Reading an antibody interface on a DUF4031 domain-containing protein

The surface this antibody covers is a largely helical face of a DUF4031 domain-containing protein. A helix and the loop after it form the middle, a second helix lies alongside, and arginines stand around the edges. Every structure and outcome here comes from computer prediction, and none has been tested in the laboratory.

The target sequence is: MTVYIDPPTWPGHGRMWSHLVSDVSFEELHAFAASIGCPLRAFERDHYDVPEARYADAVRAGAREVGSKEIVRRITEAGLRRPKGRPAPPDVGRSALP

The starting antibody variable domains are: VH: QVQLQESGPGLVKPSETLSLTCTVSGGSVSSSDDIWGWIRQPPGKGLEWIGSILGGIIPLYNPSLKSRVTISVDTSKNQFSLKMNSMTAADTAVYYCARNGGWDDESPESGSGKGLDYWGQGTLVTVSS VL: QSALTQPPSVSGAPGQRVAISCTGSSAKVGLRHFVHWYQQLPRTAPKLLIYGGSNRPSGVPDRFSGSQSGTSASLVITGLQPEDEADYFCQSYDLSIIAQVFGTGTKVTVL

This is the structural model for those sequences.
């Protein structure tokens, strides 16, 4: 299992946020998010948005702390990157979610 | 306020497919905050998670059962369903549907997930010739 | 088995304290995730008793408490009552196999 989280330095909606990703599969990512109570509405194409208050929960559950550039590198190399405004590539057995 | 009710046959022959439906009231099976699950309990034994469907969209399955399990949603009837192929006597159990709530809407930064906070009454499924 | 380990039974007299442990089948996988506890009265569905390690849902008496540290979790019942006689299950997540897992169950007997 390889789930990664960056520091909660991204502002939005009056809070600070982290990005939670998997470099293995969206199935792993969804299962990890569910295990810490992160709802599906926080999922944005290739990552979950995790508020600062939940950062420690994610790290405790086994997410590796890494920088945001490493987040993008790892999911790009895994073929899981889904940039905003781009159509999802064809991908048998994987899906982008709304 | 959420209520869940299992329905389906109580008797299934070996090798046949079990089909169960959970009817939800007081909530929506398509809510992106909720996880809808199936759990079973052989008589006199412990609980086993079968699988769940996140936000009514993303299924996750117990790997020991994954090859023969499908969970699906019918939003028009506010139901979610379990199909389990190739039933054997070892699959005799009480089958429960349940909800796992997510983070609280009022304080999304608080709580840790709510666990399986609503359960159906359970339905016994016996696998026998 | 990918179950969390619990003692098969514990007992106490009314008013006494009982504790139920929940440990992972592997120390490394066990209890990094939040642990939930369920009470199952005879012939009924399980009921959520403790979530997120230590939180009580509305309607659960404060004599029930949960804690979680390192590789284990504990459910404590103080002031044991006859109606507490039930089976108790812990539940957590095992991400090495991408599964929810339940404990083996503990029968609480009130003497």

Binder residues carry HC for heavy chain or LC for light chain, and residues without a prefix belong to the target. Numbering runs sequentially along each chain rather than by an antibody scheme. Each round is compared with the template, the best design so far.

What happens with HC Ile35Tyr and HC Gly102His, when the isoleucine rests on Ala34 and the glycine only grazes Gly37? The variant is predicted to bind more weakly, so the template stays. The tyrosine keeps Ala34 and hydrogen bonds to the Cys38 backbone, while the histidine meets Pro39. However, HC Ile57 leaves Leu40, and HC Trp103 loses its hydrogen bond to the Ile36 backbone. The added bulk may unsettle its neighbours.

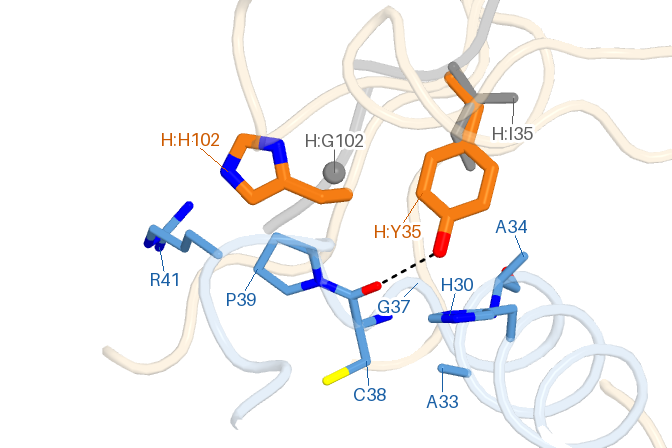
HC Ile35Tyr and HC Gly102His are shown near Ala34, Cys38 and Pro39, with old side chains gray, new ones orange and target residues blue. Only one of the repeated predictions is pictured each time, with dashes for its possible hydrogen bonds; a bond that most other predictions lack is treated as absent in the text.

How do HC Ile35Asn, HC Ile58Ser and HC Gly102Ser fare? The first isoleucine touches Ala34, the second lies against His30 and Leu40, and the glycine brushes Gly37. Computed binding goes down, and the changes are dropped. The serine at HC 102 reaches Pro39, but the other replacements make only faint contact. Exchanging two hydrophobic side chains for polar ones probably leaves this patch poorly covered.

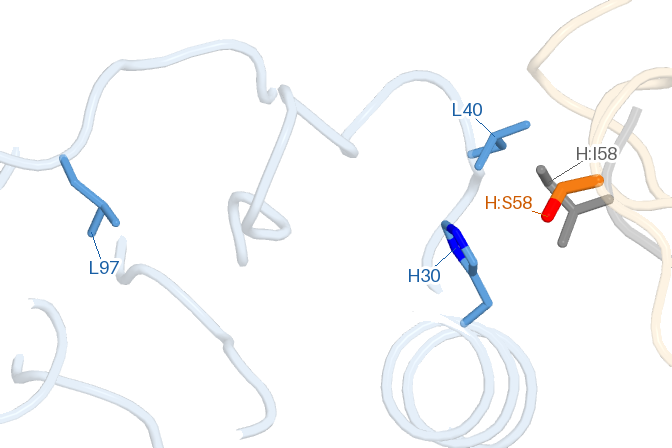
HC Ile58Ser is shown with His30, Leu40 and Leu97.

HC Asp33 forms a salt bridge with Arg41, HC Ile57 sits on Leu40, and LC Leu31 has no lasting contact. What follows from HC Asp33Ala, HC Ile57Asn and LC Leu31Asp? The set is expected to reduce affinity and is not kept. The salt bridge and that Leu40 contact disappear, while the new aspartate merely skims Arg60 and Ala61. New contacts elsewhere, including a hydrogen bond from HC Ser32 to Arg41, apparently cannot compensate.

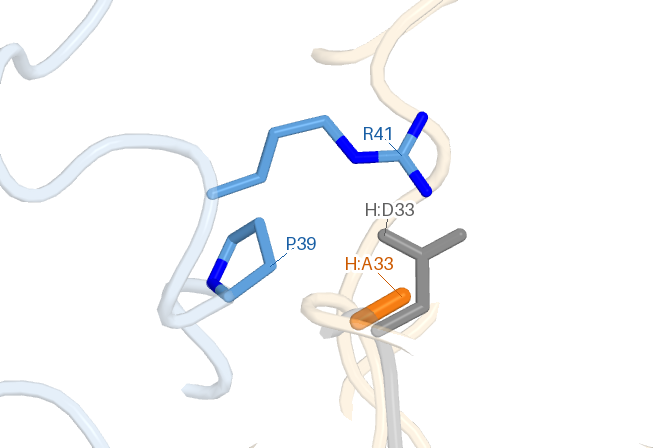
HC Asp33Ala is shown beside Pro39 and Arg41.

What about HC Ser32Gly, HC Leu60Asn and HC Glu109Ile? The serine bonds backbone to backbone with Leu40 and Arg41, the leucine covers Ala31, and the glutamate has a backbone hydrogen bond to Arg54. The variant is predicted to bind far more weakly, leaving the template in place. It has no reliable bound arrangement, so new contacts cannot be read. Disturbing three separate footholds together may be too much.

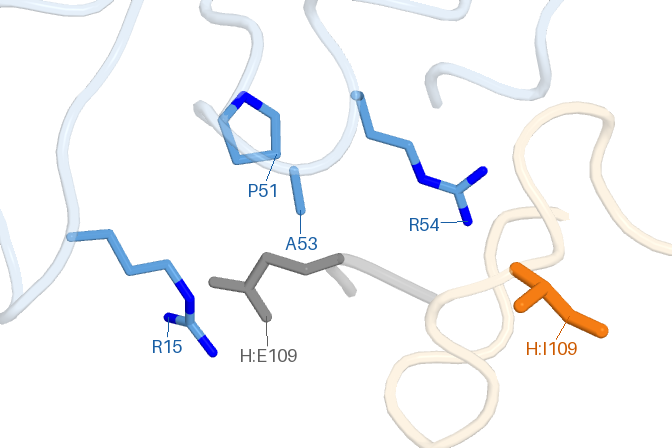
HC Glu109Ile, overlaid on the template's pose, is shown near Arg15, Pro51 and Arg54.

Where do HC Ser32Ala, HC Leu54Pro and HC Gly55Pro lead, given that the serine holds Leu40 and Arg41, the leucine meets His30, and the glycine grazes Leu40? Computed binding falls sharply, and the template stands. Again the antibody's placement is too uncertain to interpret. Proline restricts the backbone and lacks an amide hydrogen, so two in succession could distort the second HC loop.

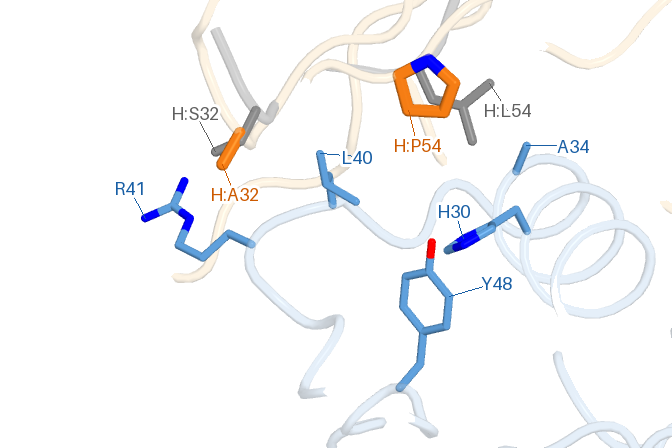
HC Ser32Ala and HC Leu54Pro are shown with His30, Leu40 and Arg41.

What do HC Leu60Val and HC Glu109Gln do to the leucine's contact with Ala31 and the glutamate's backbone bond to Arg54? The pair is predicted to be strongly deleterious and is discarded. The shorter valine hardly reaches Ala31, and the glutamine has no stable contact. HC Gly111 also loses Arg54, and LC Leu95 loses Ala31. Even chemically modest changes seem able to loosen the grip beyond their own positions.

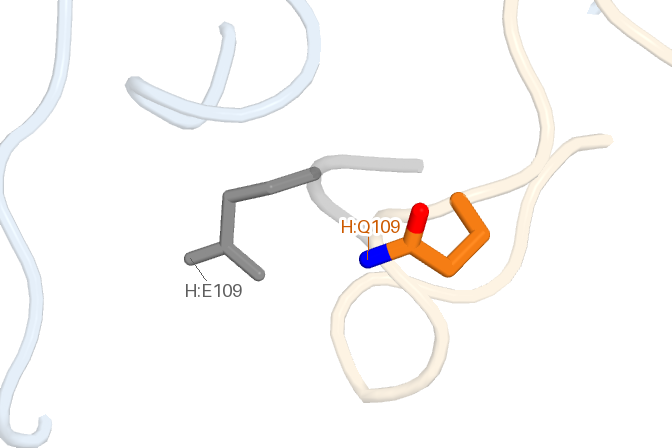
HC Glu109Gln is shown with the template overlaid on the variant's pose and no target residue near enough to draw.

HC Asp33 pairs with Arg41, HC Ile35 touches Ala34, and LC Phe34 lies against Asp57 and Arg60. How does the design respond to HC Asp33Glu, HC Ile35Arg and LC Phe34Val? These changes are predicted to diminish binding and are set aside. Glutamate preserves the salt bridge, but valine gives up the ring's contacts. Arginine, like the earlier tyrosine, bonds to the Cys38 backbone while HC Ile57 loses Leu40, suggesting that a large residue at HC 35 shifts nearby packing.

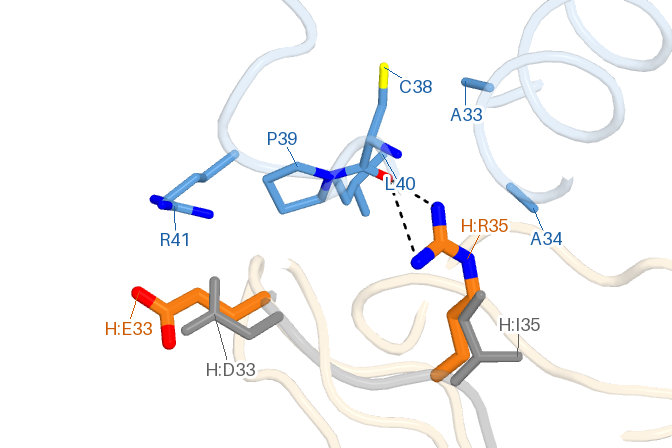
HC Ile35Arg and HC Asp33Glu are shown with Ala34, Cys38 and Arg41.

What comes of HC Leu60Tyr, LC Arg32Thr and LC Leu95Thr? The HC leucine covers Ala31, the arginine brushes Arg60 through Gly62, and the LC leucine nestles among Met1, Ala31 and Phe32. Computed binding drops, so nothing carries forward. Tyrosine adds Ala34, and LC Thr32 makes a backbone hydrogen bond to Arg60, but LC Thr95 retains only Met1. Lost hydrophobic packing there plausibly outweighs the gains.

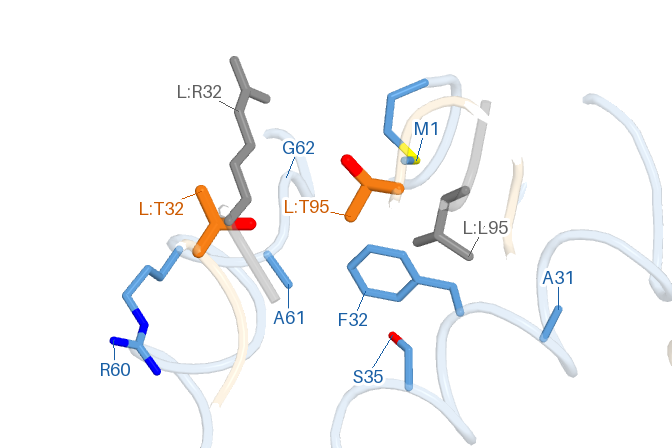
LC Leu95Thr and LC Arg32Thr are shown with Met1, Ala31, Phe32 and Arg60.

How about HC Ser32Leu with HC Gly102Ser, where the serine bonds to the backbone of Leu40 and Arg41 and the glycine skims Gly37? This variant is predicted to bind more tightly and becomes the template. Leucine keeps the backbone bond to Leu40 and lies against both Leu40 and Arg41, while the new serine meets Pro39. Fuller coverage of this stretch is a likely reason. HC Gly102Ser also appeared in an earlier, unfavourable set, so its own contribution is unclear.

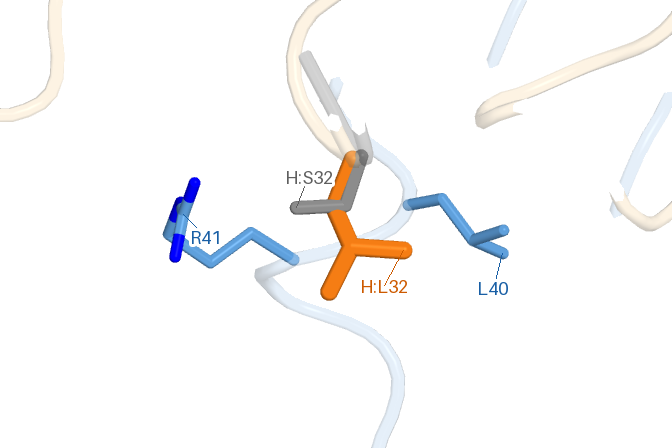
HC Ser32Leu is shown beside Leu40 and Arg41.

HC Asn100 has no steady partner, HC Trp103 spreads over Ile36 through Pro39 plus Val50, Pro51 and Arg54, and HC Glu106 has a backbone bond to Arg15. What results from HC Asn100Thr, HC Trp103Tyr and HC Glu106Asp? Together they are expected to enhance affinity, and all three enter the template. Tyrosine preserves most of the ring packing and the backbone bond with Gly37. Threonine makes no lasting contact, and aspartate only brushes Arg15. With other contacts both gained and lost, the interface does not explain the improvement.

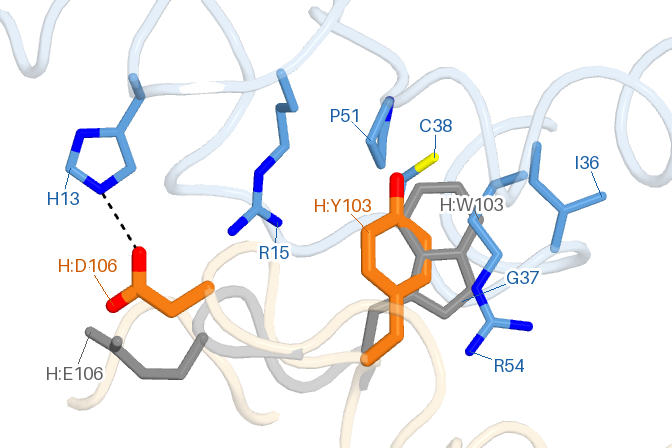
HC Trp103Tyr and HC Glu106Asp are shown with Arg15, Gly37, Pro51 and Arg54.

What is the effect of HC Leu32Gln, LC Phe34Thr and LC Leu95Val? The HC leucine holds Leu40 and Arg41, the phenylalanine now touches Ile36, Asp57 and Arg60, and the LC leucine rests on Phe32. The variant is predicted to bind more weakly and is passed over. Glutamine keeps the same partners, but threonine loses touch and valine trades Phe32 for Met1. The smaller LC side chains are the likelier cause, echoing earlier changes at both positions.

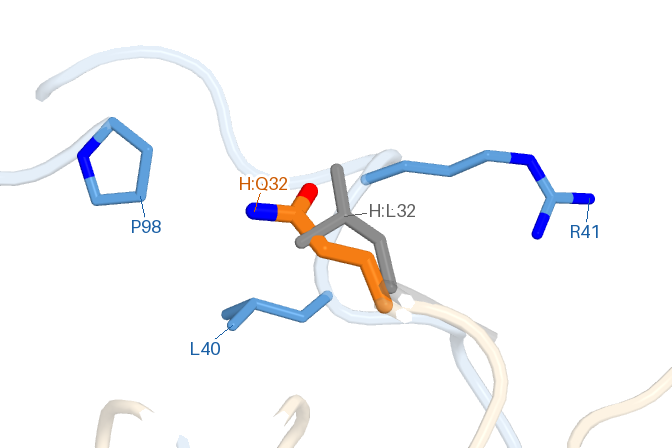
HC Leu32Gln is shown with Leu40, Arg41 and Pro98.

HC Leu60 sits on Ala31, HC Asp106 grazes Arg15, and LC Ile98 lies along Glu27 and Glu28. What do HC Leu60Tyr, HC Asp106Tyr and LC Ile98Asn bring? They are predicted to diminish binding greatly, and the template holds. HC Tyr60 keeps Ala31, while the asparagine keeps only Glu28. HC Tyr106 makes extensive contacts, including Trp17, Pro39 and Pro51, but HC Tyr103 loses Cys38, Pro39 and Pro51. The two rings appear to compete for one surface.

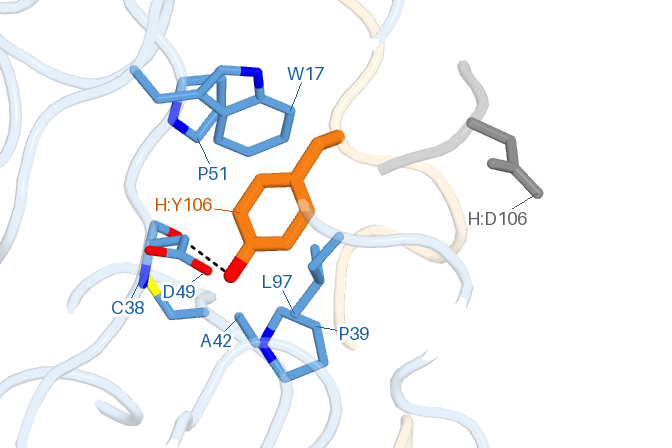
HC Asp106Tyr is shown near Trp17, Pro39 and Pro51, with the template overlaid on the variant's pose.

What should we expect from HC Ser31Asp, HC Gly111Pro and LC Arg32Gly, when only the arginine has a steady contact, with Ala61? The combination is predicted to be beneficial and becomes the template. Aspartate forms a salt bridge with Arg41, while proline and glycine touch the target only lightly. HC Ser110 gains a hydrogen bond to Arg54, and HC Ser112 settles against Asp57. Better charge matching and a stiffer loop may both help, although no change is tested alone.

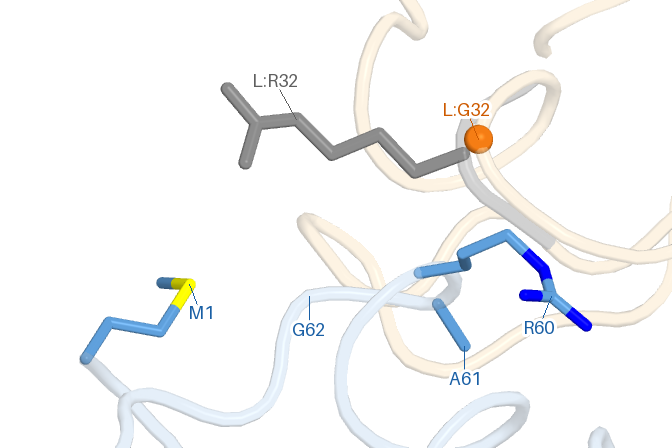
LC Arg32Gly is shown with Arg60, Ala61 and Gly62.

HC Leu54 rests on His30, HC Asp106 now forms a salt bridge with Arg15, and HC Pro111 brushes Arg54. How do HC Leu54Ser, HC Asp106Ile and HC Pro111Glu turn out? Computed binding goes down steeply, and none is retained. Serine loses His30, isoleucine has only a backbone bond to Arg15, and glutamate scarcely meets Arg54. HC Ser107 and HC Ser110 each lose a hydrogen bond to Arg54, suggesting that the third HC loop has shifted.

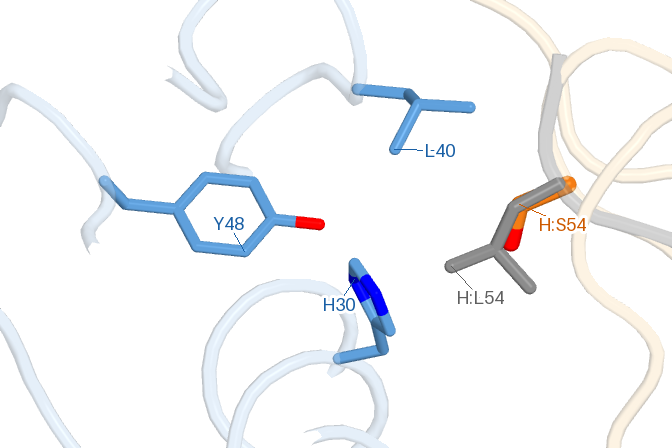
HC Leu54Ser is shown with His30, Leu40 and Tyr48.

And what of HC Tyr103Asp with HC Ser112Asn? The tyrosine covers Ile36 through Pro39, Pro51 and Arg54, and the serine hydrogen bonds to Arg54 and Asp57. The pair is expected to reduce affinity severely, so the template remains. Aspartate finds no stable partner, asparagine keeps only its bond to Asp57, and neighbouring serines release Arg54. A small charged group probably cannot replace a ring that anchors the loop.

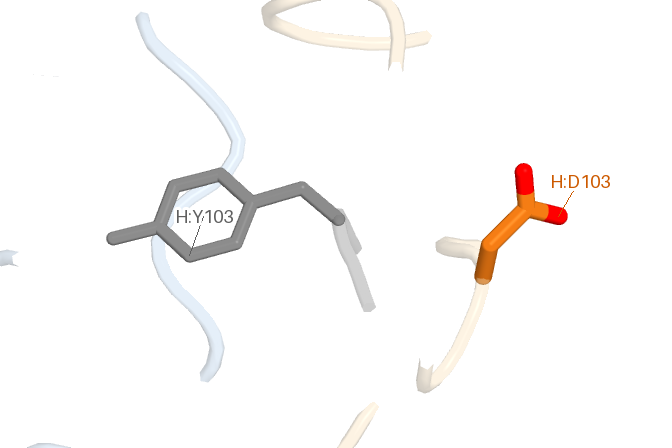
HC Tyr103Asp is shown with the template overlaid on the variant's pose and no target residue within drawing range.

The best design carries HC Ser31Asp, HC Ser32Leu, HC Asn100Thr, HC Gly102Ser, HC Trp103Tyr, HC Glu106Asp, HC Gly111Pro and LC Arg32Gly. It is predicted to bind far more tightly than the starting antibody, with a confidently modelled interface.

Its sequence is: VH: QVQLQESGPGLVKPSETLSLTCTVSGGSVSDLDDIWGWIRQPPGKGLEWIGSILGGIIPLYNPSLKSRVTISVDTSKNQFSLKMNSMTAADTAVYYCARTGSYDDDSPESPSGKGLDYWGQGTLVTVSS VL: QSALTQPPSVSGAPGQRVAISCTGSSAKVGLGHFVHWYQQLPRTAPKLLIYGGSNRPSGVPDRFSGSQSGTSASLVITGLQPEDEADYFCQSYDLSIIAQVFGTGTKVTVL

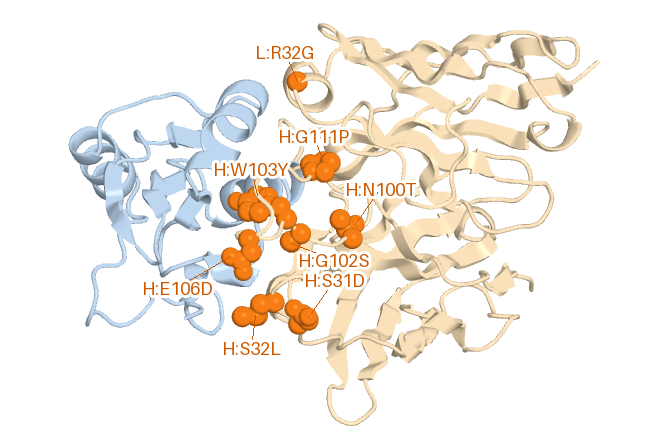
The whole final complex shows the target in pale blue and the binder in pale orange, with side chains that differ from the start as orange spheres.

So what does this target want? Because the changes come in groups, the lessons for single positions are inferences. The predictions favor an aromatic ring at HC 103, across Ile36 through Pro39 and Pro51. They favor aliphatic side chains at HC 32, 35, 54, 57, 58 and 60, covering His30, Ala31, Ala34 and Leu40. Phenylalanine suits LC 34, leucine suits LC 95 against Phe32, and isoleucine suits LC 98.

Around that core, the predictions favor acids at HC 31 and 33 for Arg41, acids at HC 105 and 106 for Arg15, and serines at HC 107, 110 and 112 to hold Arg54. They argue against shrinking the hydrophobic contacts or making them polar, adding bulk at HC 35, placing consecutive prolines in the second HC loop, and introducing a ring that competes with HC 103.